Nanobody Recognition of a General Stress Protein from Bacillales

A loop phenylalanine stood at the centre of the site that a nanobody was designed to recognise on a general stress protein from Bacillales. Around its ring lay a small hydrophobic patch bordered by acidic side chains. The structures and changes in binding described here were all predicted, and none was measured.

Target sequence: MQQVTTEQEIEQAFVQHEKVFVFKNSTTCPISEAAFEELKAFDEANDTGIPVYYLHVQDSRSLSNWVADEWSIKHESPQALLLKEFDVVWSKSHYDIKKDSLLDAARA

Starting nanobody, numbered sequentially along the chain: EVQLVESGGGLVQPGRSLTLSCAASGFTSLINLMGWYRQAPGKQRELVAAIYKTLTRYADSVKGRFTISRDNAKNSIYLQMNSLRPEDTALYYCAARYIRSVPHYWGQGTQVTVSS

Backbone model:
């Protein structure tokens, strides 16, 4: 999985790939730390080839706000989003972000 | 709120070319995605080509043969279809999405038939 810091990085990802995961991480939140470990476990088990990108909300506030605005998705952190063909088709936040829920979304 | 009108479809022989046009009217500001989808009989609608801001994406089946372009002054997109094959036969739809919006807006479609 790969950190992104610019809108262009996210835009190129969802133009180049049919499906993309985007994760909003809070660097000061234990709930986000737990969710980030679930994301890492998912990425290691990910056999779908779907790329995984993450941003740190505290370091990239304008990027985090842009993601919420661009797809009209209420901002949450932690938050995991699946983009498919230019749309958000799945999202989970907080304790709902689990390796298995990510795998289920990837394979759907 | 936006209306999309496709044109340029028709019957053509394999190996020939065709250009589709889609004109957007009504409230066209803040559209950040426009594209072409197609649906053949008995199949699901599939993405053919799209423009998001300045970035383009093509379906693998049309790369190198089809080119999407945009004329911002006319609020229009075009699909240049070269080296047409019978499997390109479908109803071709124009689609658009506003910035900060989930739903796509769809045109009525224009038929492309590639046959001897």
């Amino acid at each position: 999985m790969q950190q992104v810091t610019t809108e262009q990085e996210i835009e190129q990802a969802f133009v180049q790939h049919e499906k993309v995961f985007v994760f909003k991480n809070s660097t000061t939140c234990p709930i986000s730390e737990a969710a980030f470990e679930e994301l890492k476990a998912f990425d290691e088990a990910n056999d779908t080839g779907i790329p995984v990108y993450y941003l740190h909300v505290q370091d990239s506030r304008s990027l985090s706000n842009w993601v919420a605005d661009e797809w009209s998705i209420k901002h949450e952190s932690p938050q995991a989003l699946l983009l498919k063909e230019f749309d958000v088709v799945w999202s989970k936040s907080h304790y709902d972000i689990k390796k298995d829920s990510l795998l289920d979304a990837a394979r759907a | 709120e936006v209306q999309l009108v496709e044109s340029g479809g028709g019957l053509v022989q394999p190996g020939r070319s065709l250009t589709l046009s889609c004109a957007a009217s009504g409230f066209t500001s803040l559209i950040n995605l426009m594209g072409w989808y197609r649906q053949a009989p008995g199949k699901q609608r599939e993405l053919v080509a799209a423009i998001y801001k300045t970035l383009t994406r093509y379906a693998d089946s049309v790369k190198g043969r089809f080119t999407i372009s945009r004329d911002n002054a006319k609020n229009s997109i075009y699909l240049q279809m070269n080296s047409l094959r019978p499997e390109d036969t479908a109803l071709y739809y124009c689609a658009a999405r506003y910035i900060r919006s989930v739903p796509h807006y769809w045109g009525q479609g224009t038929q492309v038939t590639v046959s001897s």

In the starting model, that phenylalanine, target F86, was surrounded by binder L33, A50, Y52 and R57. The binder's CDR2 loop lay against the target helix bearing E11, F14 and V15, while CDR1 reached target E70 and CDR3 reached target D69, E70 and D87.

Mutant 1. Y52K replaced a CDR2 tyrosine that lay against target E11, F14 and F86 and hydrogen-bonded to E70. For predicted binding to the target, the mutation was harmful. The complex could not be modelled reliably. Although lysine complements acidic neighbours, its narrow, flexible chain was probably a poor substitute for a ring beside two phenylalanines.

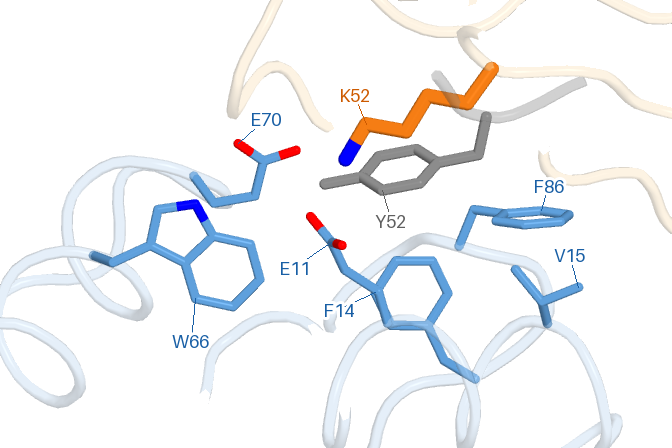
Y52K overlaid on the earlier pose near target E11, F14, E70 and F86, with the old side chain gray, the new one orange and target residues blue. Here and below, any dashes link polar atoms that lie close in one sampled model; a bond that most other predictions lack is treated as absent in the text.

Mutant 2. T56P changed a CDR2 residue that grazed target V15, and H104Y a CDR3 residue that just reached target D87. The predicted binding outcome, compared with the starting design, was a gain, and both mutations were carried forward. P56 remained peripheral, whereas Y104 rested against target D87 and hydrogen-bonded to it. Binder R100 gained a hydrogen bond to the target D69 backbone, and binder R97 lost its salt bridge to target E70. Tyrosine's longer reach may have helped, as may loop stiffening by proline, but their contributions were not separated.

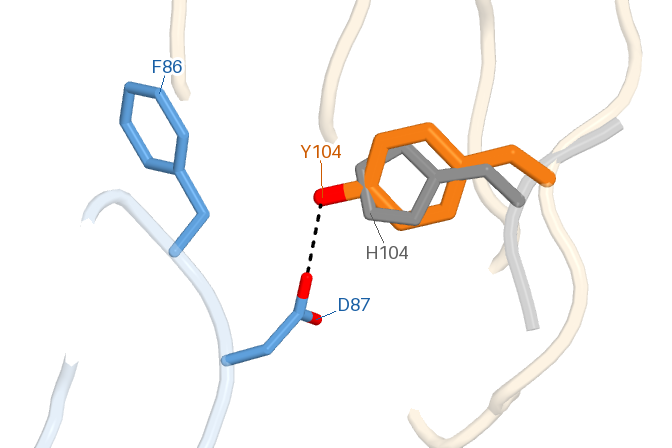
H104Y beside target F86 and D87.

Mutant 3. Y52V put a short, branched side chain in place of the CDR2 ring that spanned target E11, F14 and F86 and bonded to E70. Computed affinity fell steeply relative to the best design so far. No dependable binding geometry emerged, but valine cannot supply the side-chain hydrogen bond and probably left much of the ring's space empty.

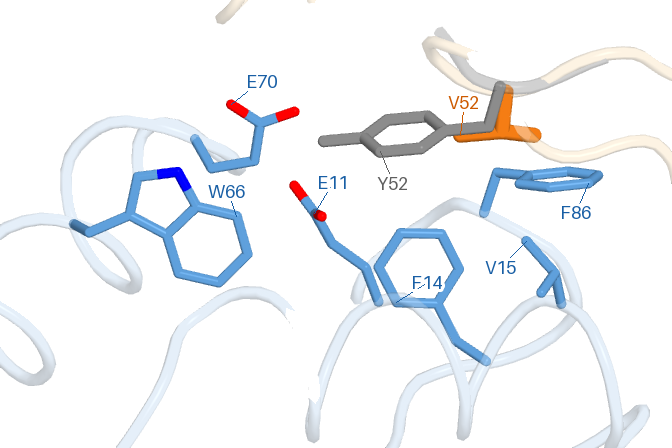
Y52V overlaid on the earlier pose among target E11, F14, E70 and F86.

Mutant 4. Y52N exchanged the same tyrosine for a small amide, while Y104I replaced the CDR3 tyrosine bonded to target D87. Introduced together, they gave a predicted affinity that was severely compromised. The new contacts were uncertain. Giving up aromatic surface and a hydroxyl at both positions was a plausible cause, though the share of each was unknown.

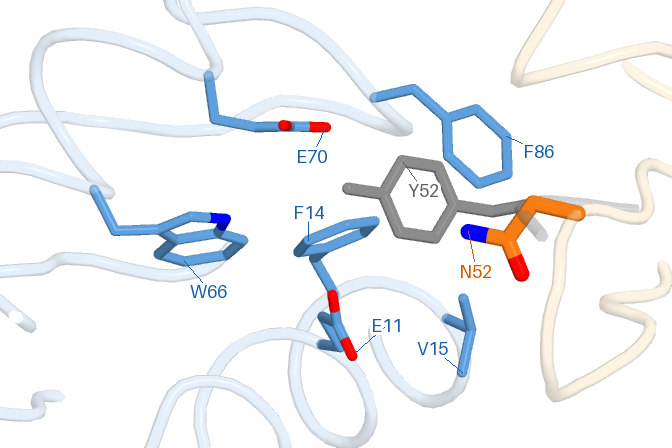
Y52N overlaid on the earlier pose near target E11, F14, E70 and F86.

Mutant 5. R57H altered a CDR2 arginine that touched target V15 and F86 and hydrogen-bonded to the V15 backbone. R97Q altered a CDR3 arginine that paired with target D87 and bonded to the F86 backbone. Carrying both, the binder was expected to attach less firmly. Its placement was unresolved, but the shorter side chains may have fallen short of their partners, and neutral glutamine could not preserve a salt bridge.

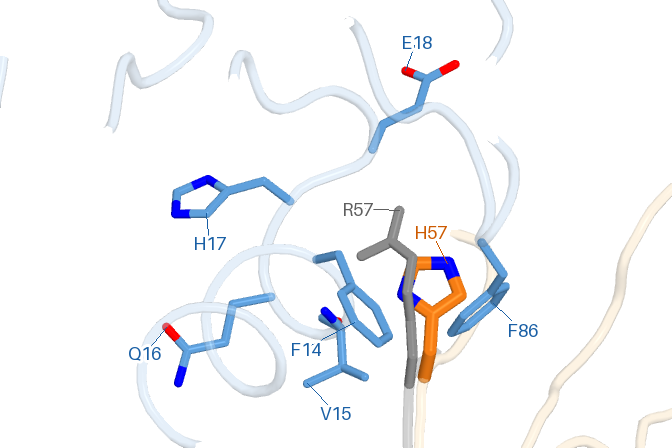
R57H near target V15, E18 and F86.

Mutant 6. L30I shifted the branch point of a CDR1 side chain that had no persistent contact with the target. Predicted binding was down against the best design so far. Isoleucine made no lasting contact either, so the contacts did not explain the result.

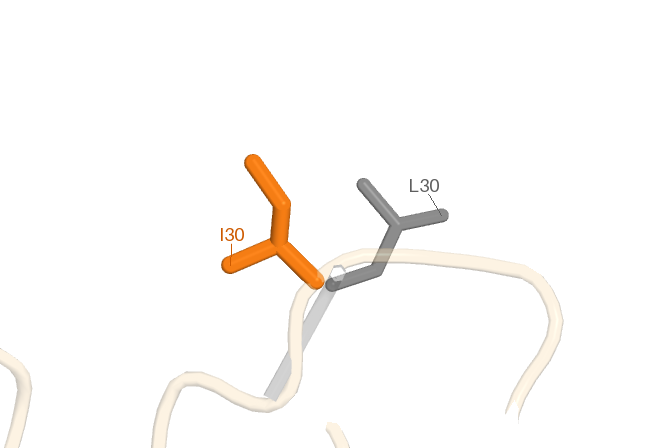
L30I, with no target residue near enough to be shown.

Mutant 7. L55H replaced the CDR2 leucine resting on E11 and V15 of the target helix. In the calculations, this was very harmful to binding, and no credible docked arrangement was obtained. Leucine presumably suited the greasy surface formed by valine and the hydrocarbon stem of glutamate better than a flat, polar imidazole did.

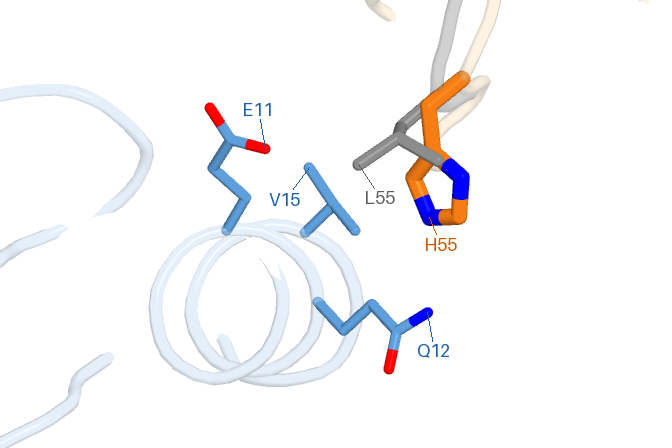
L55H overlaid on the earlier pose beside target E11, Q12 and V15.

Mutant 8. N32D changed the CDR1 asparagine hydrogen-bonded to target E70, and R97G removed the CDR3 side chain that engaged target D87 and the F86 backbone. With the best design so far as the comparison, the modelled outcome was a large loss of binding. The structure remained in doubt. Both mutations made the binder more negative opposite an acidic surface, so repulsion and the missing salt bridge may each have contributed.

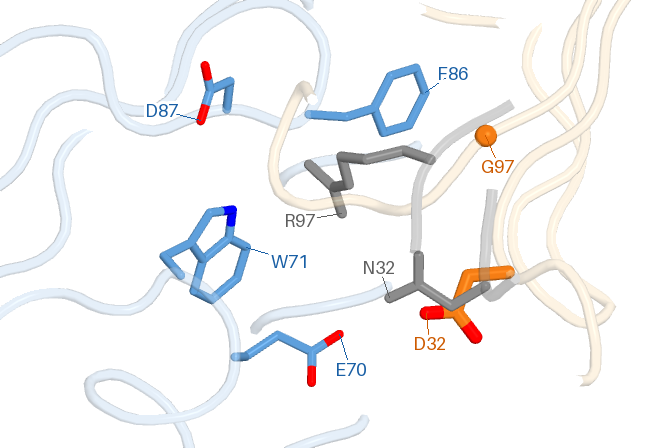
R97G and N32D with target E70, W71, F86 and D87.

Mutant 9. L33F enlarged a CDR1 residue in contact with target F86, while K53H replaced the CDR2 lysine paired with target E11. Predicted affinity dropped sharply, and the new contacts could not be assigned. Phenylalanine may have crowded the target ring, and histidine, short and mostly uncharged at neutral pH, was unlikely to maintain the ion pair.

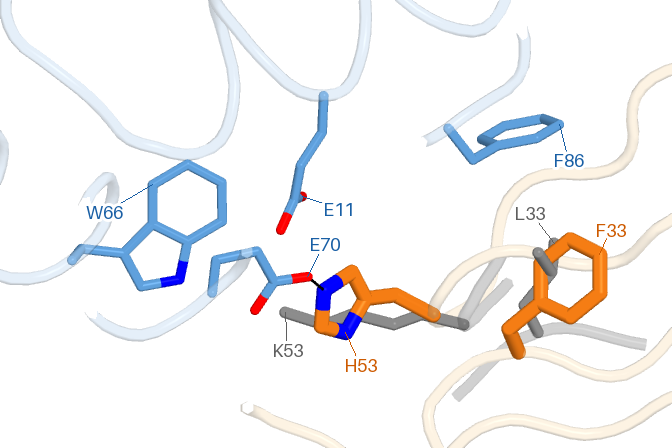
K53H and L33F with target E11, W66, E70 and F86.

Mutant 10. Y52R and P56W changed two CDR2 residues, the tyrosine contacting target E11, F14, E70 and F86 and the proline skirting target V15. The pair left computed affinity greatly compromised, with no trustworthy model of the complex. As with lysine, positive charge at binder position 52 may not have made up for the ring, although a bulky tryptophan in place of proline could also have disturbed the loop.

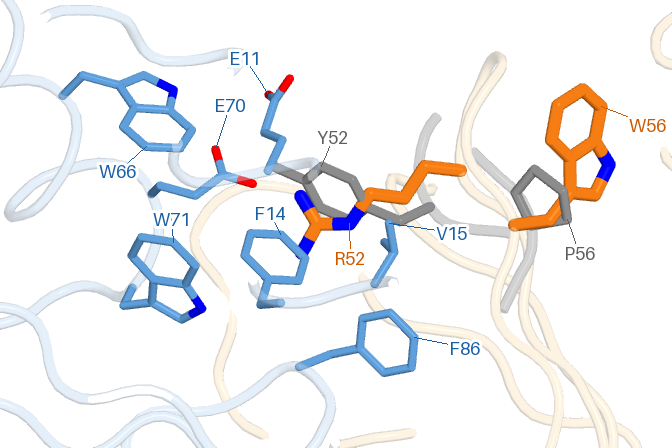
Y52R and P56W overlaid on the earlier pose near target E11, F14, V15, E70 and F86.

Mutant 11. K53Y replaced the lysine salt-bridged to target E11, and R57L the arginine lying across target V15 and F86. With these CDR2 mutations, the binder was predicted to hold the target far less firmly. Its orientation was uncertain. The likely costs included the salt bridge, arginine's hydrogen bond to the target V15 backbone and general attraction to an acidic site.

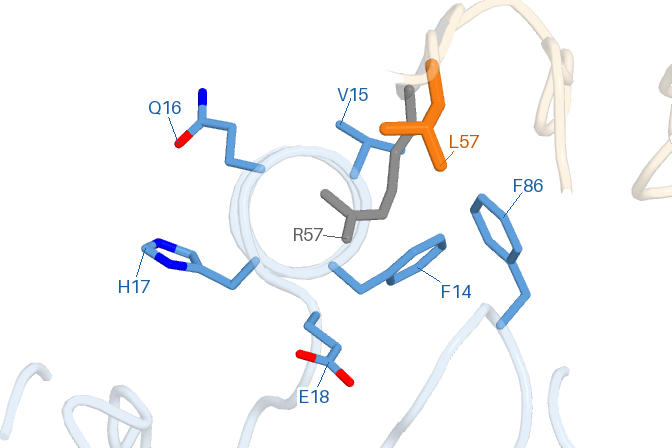
R57L near target V15, E18 and F86.

Mutant 12. N32K and L33Q altered adjacent CDR1 residues, the first hydrogen-bonded to target E70 and the second nestled against target F86. Computed binding went down relative to the best design so far, and the modelling did not settle on a complex. Lysine may have been too long for asparagine's place, while glutamine brought a polar amide to a hydrophobic contact.

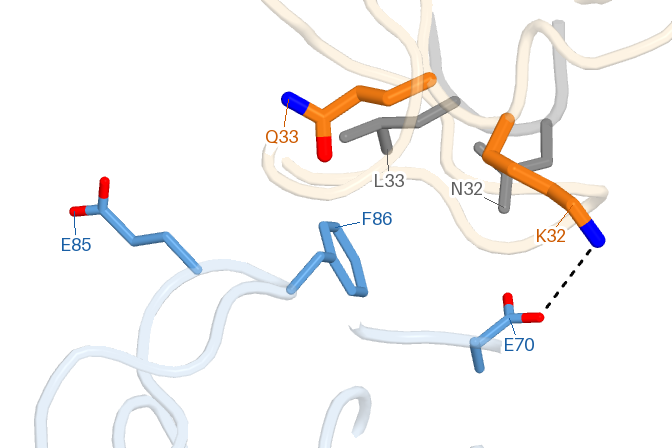
L33Q and N32K with target E70, E85 and F86.

Mutant 13. A50Y enlarged the CDR2 alanine touching target F86, and S101Q lengthened a CDR3 serine with no regular target partner. The combination was predicted to be harmful to binding. Y50 only brushed target F14, V15 and E85, and Q101 scarcely reached target S72. Binder Y37 gained a hydrogen bond to target E85, but binder R57 lost its packing against target F86, and binder R100 and Y104 lost their hydrogen bonds to target D69 and D87, respectively. This suggested that added bulk had shifted the interface, although neither mutation was tested alone.

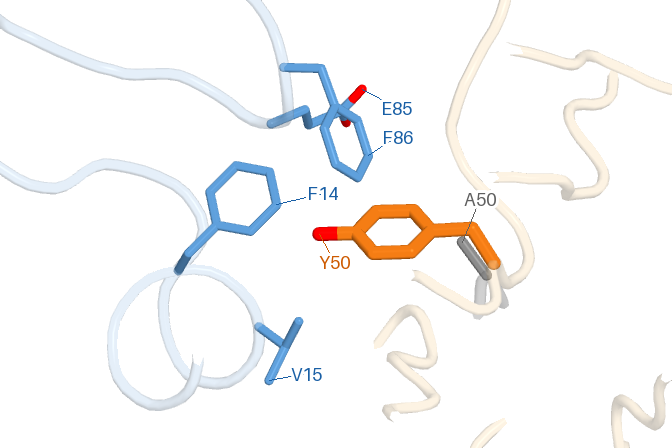
A50Y among target F14, V15, E85 and F86.

Mutant 14. Y52W substituted an indole for the CDR2 phenol that met target E11, F14 and F86 and bonded to E70. The computed outcome was a gain in binding over the best design so far, and the mutation was kept. W52 lay against all of those residues and hydrogen-bonded to target E11. Binder L47, in the framework, now pressed against target F86 and binder K53 against target E11, although binder R100 lost its bond to the target D69 backbone. The broader ring probably filled the site more completely while still offering a hydrogen-bond donor.

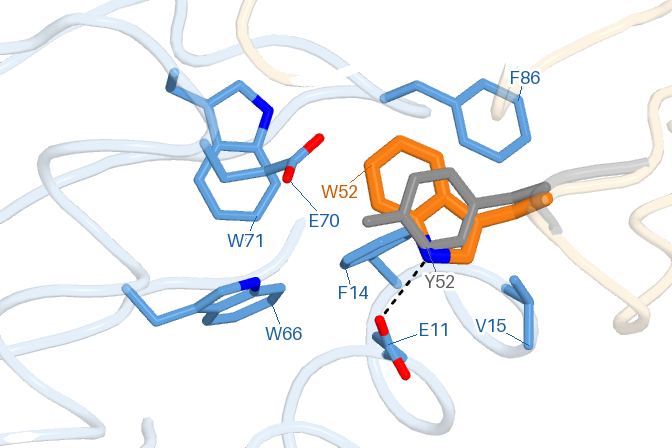
Y52W among target E11, F14, E70, W71 and F86.

Mutant 15. P56S replaced the CDR2 proline at the fringe of target V15. Predicted affinity fell relative to the best design so far. Serine was equally peripheral, but hydrogen bonds from binder N32 to target E70 and from binder W52 to target E11 disappeared. New contacts, including a salt bridge from binder K53 to target E70, apparently did not compensate. Proline may therefore have acted indirectly, by restraining the loop that positioned its neighbours.

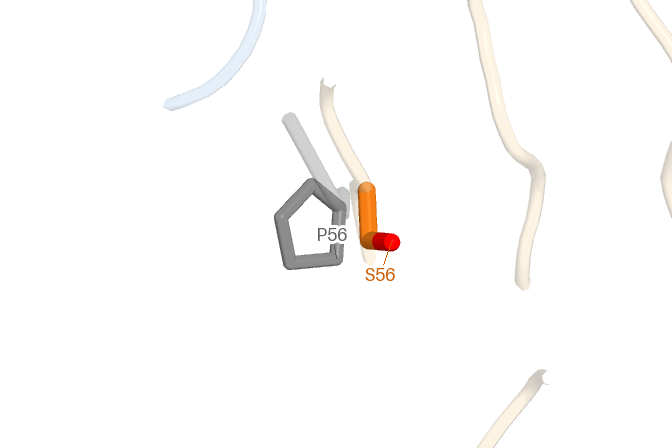
P56S, with no target residue near enough to be shown.

Mutant 16. L55P changed the CDR2 leucine covering target E11, Q12 and V15, and Y104F removed the CDR3 hydroxyl bonded to target D87. Together they gave a modelled affinity that was badly compromised, and the binder could not be placed with assurance. A second consecutive proline may have distorted CDR2 and uncovered the helix, while phenylalanine could not donate tyrosine's hydrogen bond.

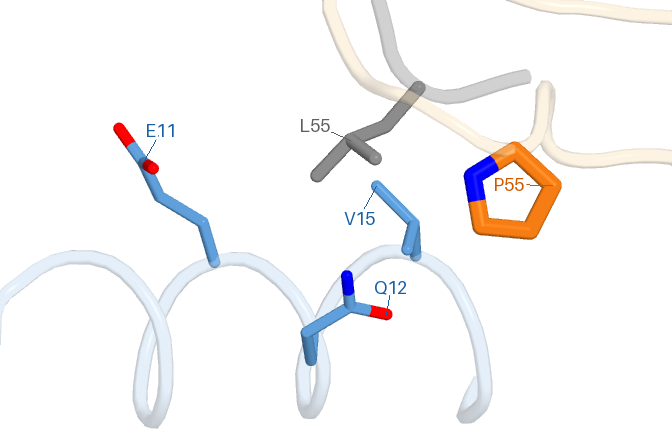
L55P overlaid on the earlier pose beside target E11, Q12 and V15.

Mutant 17. R57Y replaced the CDR2 arginine that leaned on target V15 and F86. Carrying it, the binder was expected to attach much more firmly, and the mutation was retained. Y57 kept both contacts and also lay against target E18. A rigid aromatic face probably covered this patch better than a flexible charged chain, which suggested that the earlier histidine and leucine mutants had not suffered simply from losing charge at this position.

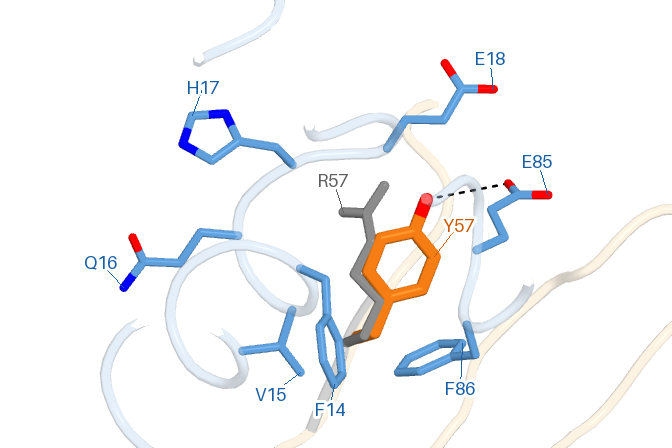
R57Y beside target V15, E18 and F86.

Mutant 18. W52L put an aliphatic side chain in place of the CDR2 indole that bonded to target E11 and touched F14, E70 and F86. Predicted binding was down against the best design so far. L52 contacted target E11, V15, W71 and F86, while binder R97 and I99 gained contacts with target W71 and E70, respectively. Hydrophobicity alone seemed insufficient to replace the hydrogen bond and the broad packing that had extended to target F14.

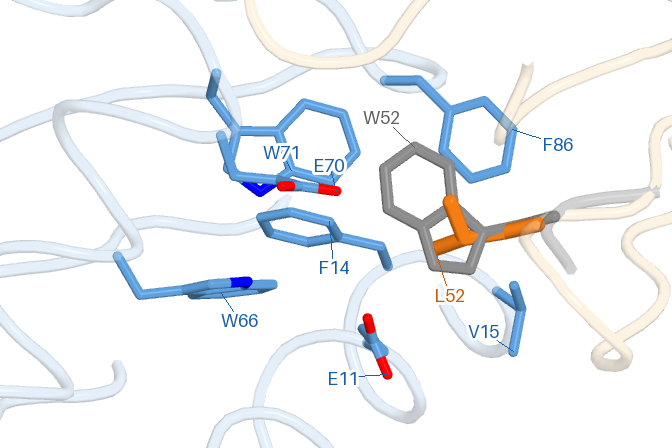
W52L among target E11, F14, V15, W71 and F86.

The best design overall was mutant 17, which carried Y52W, T56P, R57Y and H104Y and was predicted to bind far better than the starting nanobody.

Final sequence: EVQLVESGGGLVQPGRSLTLSCAASGFTSLINLMGWYRQAPGKQRELVAAIWKTLPYYADSVKGRFTISRDNAKNSIYLQMNSLRPEDTALYYCAARYIRSVPYYWGQGTQVTVSS

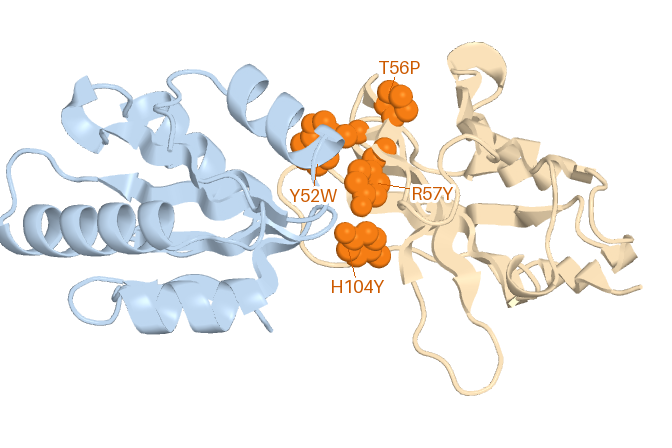
The whole final complex, with the target pale blue, the binder pale orange and the side chains that differ from the start as orange spheres.

The predictions favored a binder that enclosed target F86 and covered the adjoining helix, chiefly through CDR2. They preferred a large aromatic donor, tryptophan, at binder position 52, tyrosine at 57, leucine at 55 and proline at 56, the last probably for loop shape. Binder L33, L47 and the small A50 completed the enclosure. At the acidic rim, the favored design paired binder K53 with target E11, binder N32 with target E70, and binder R97 and Y104 with target D87, although the evidence for these pairings, as for L33 and A50, came from double mutants.

The predictions disfavored nonaromatic residues at binder position 52, histidine at 55, serine at 56 and, for no evident reason, isoleucine at 30. They also went against combinations that added bulk at 33 or 50, made 33 polar or removed the rim's salt bridges. Acidic as the site was, the predictions favored positive charge where it met a particular carboxylate, and aromatic surface over the hydrophobic centre.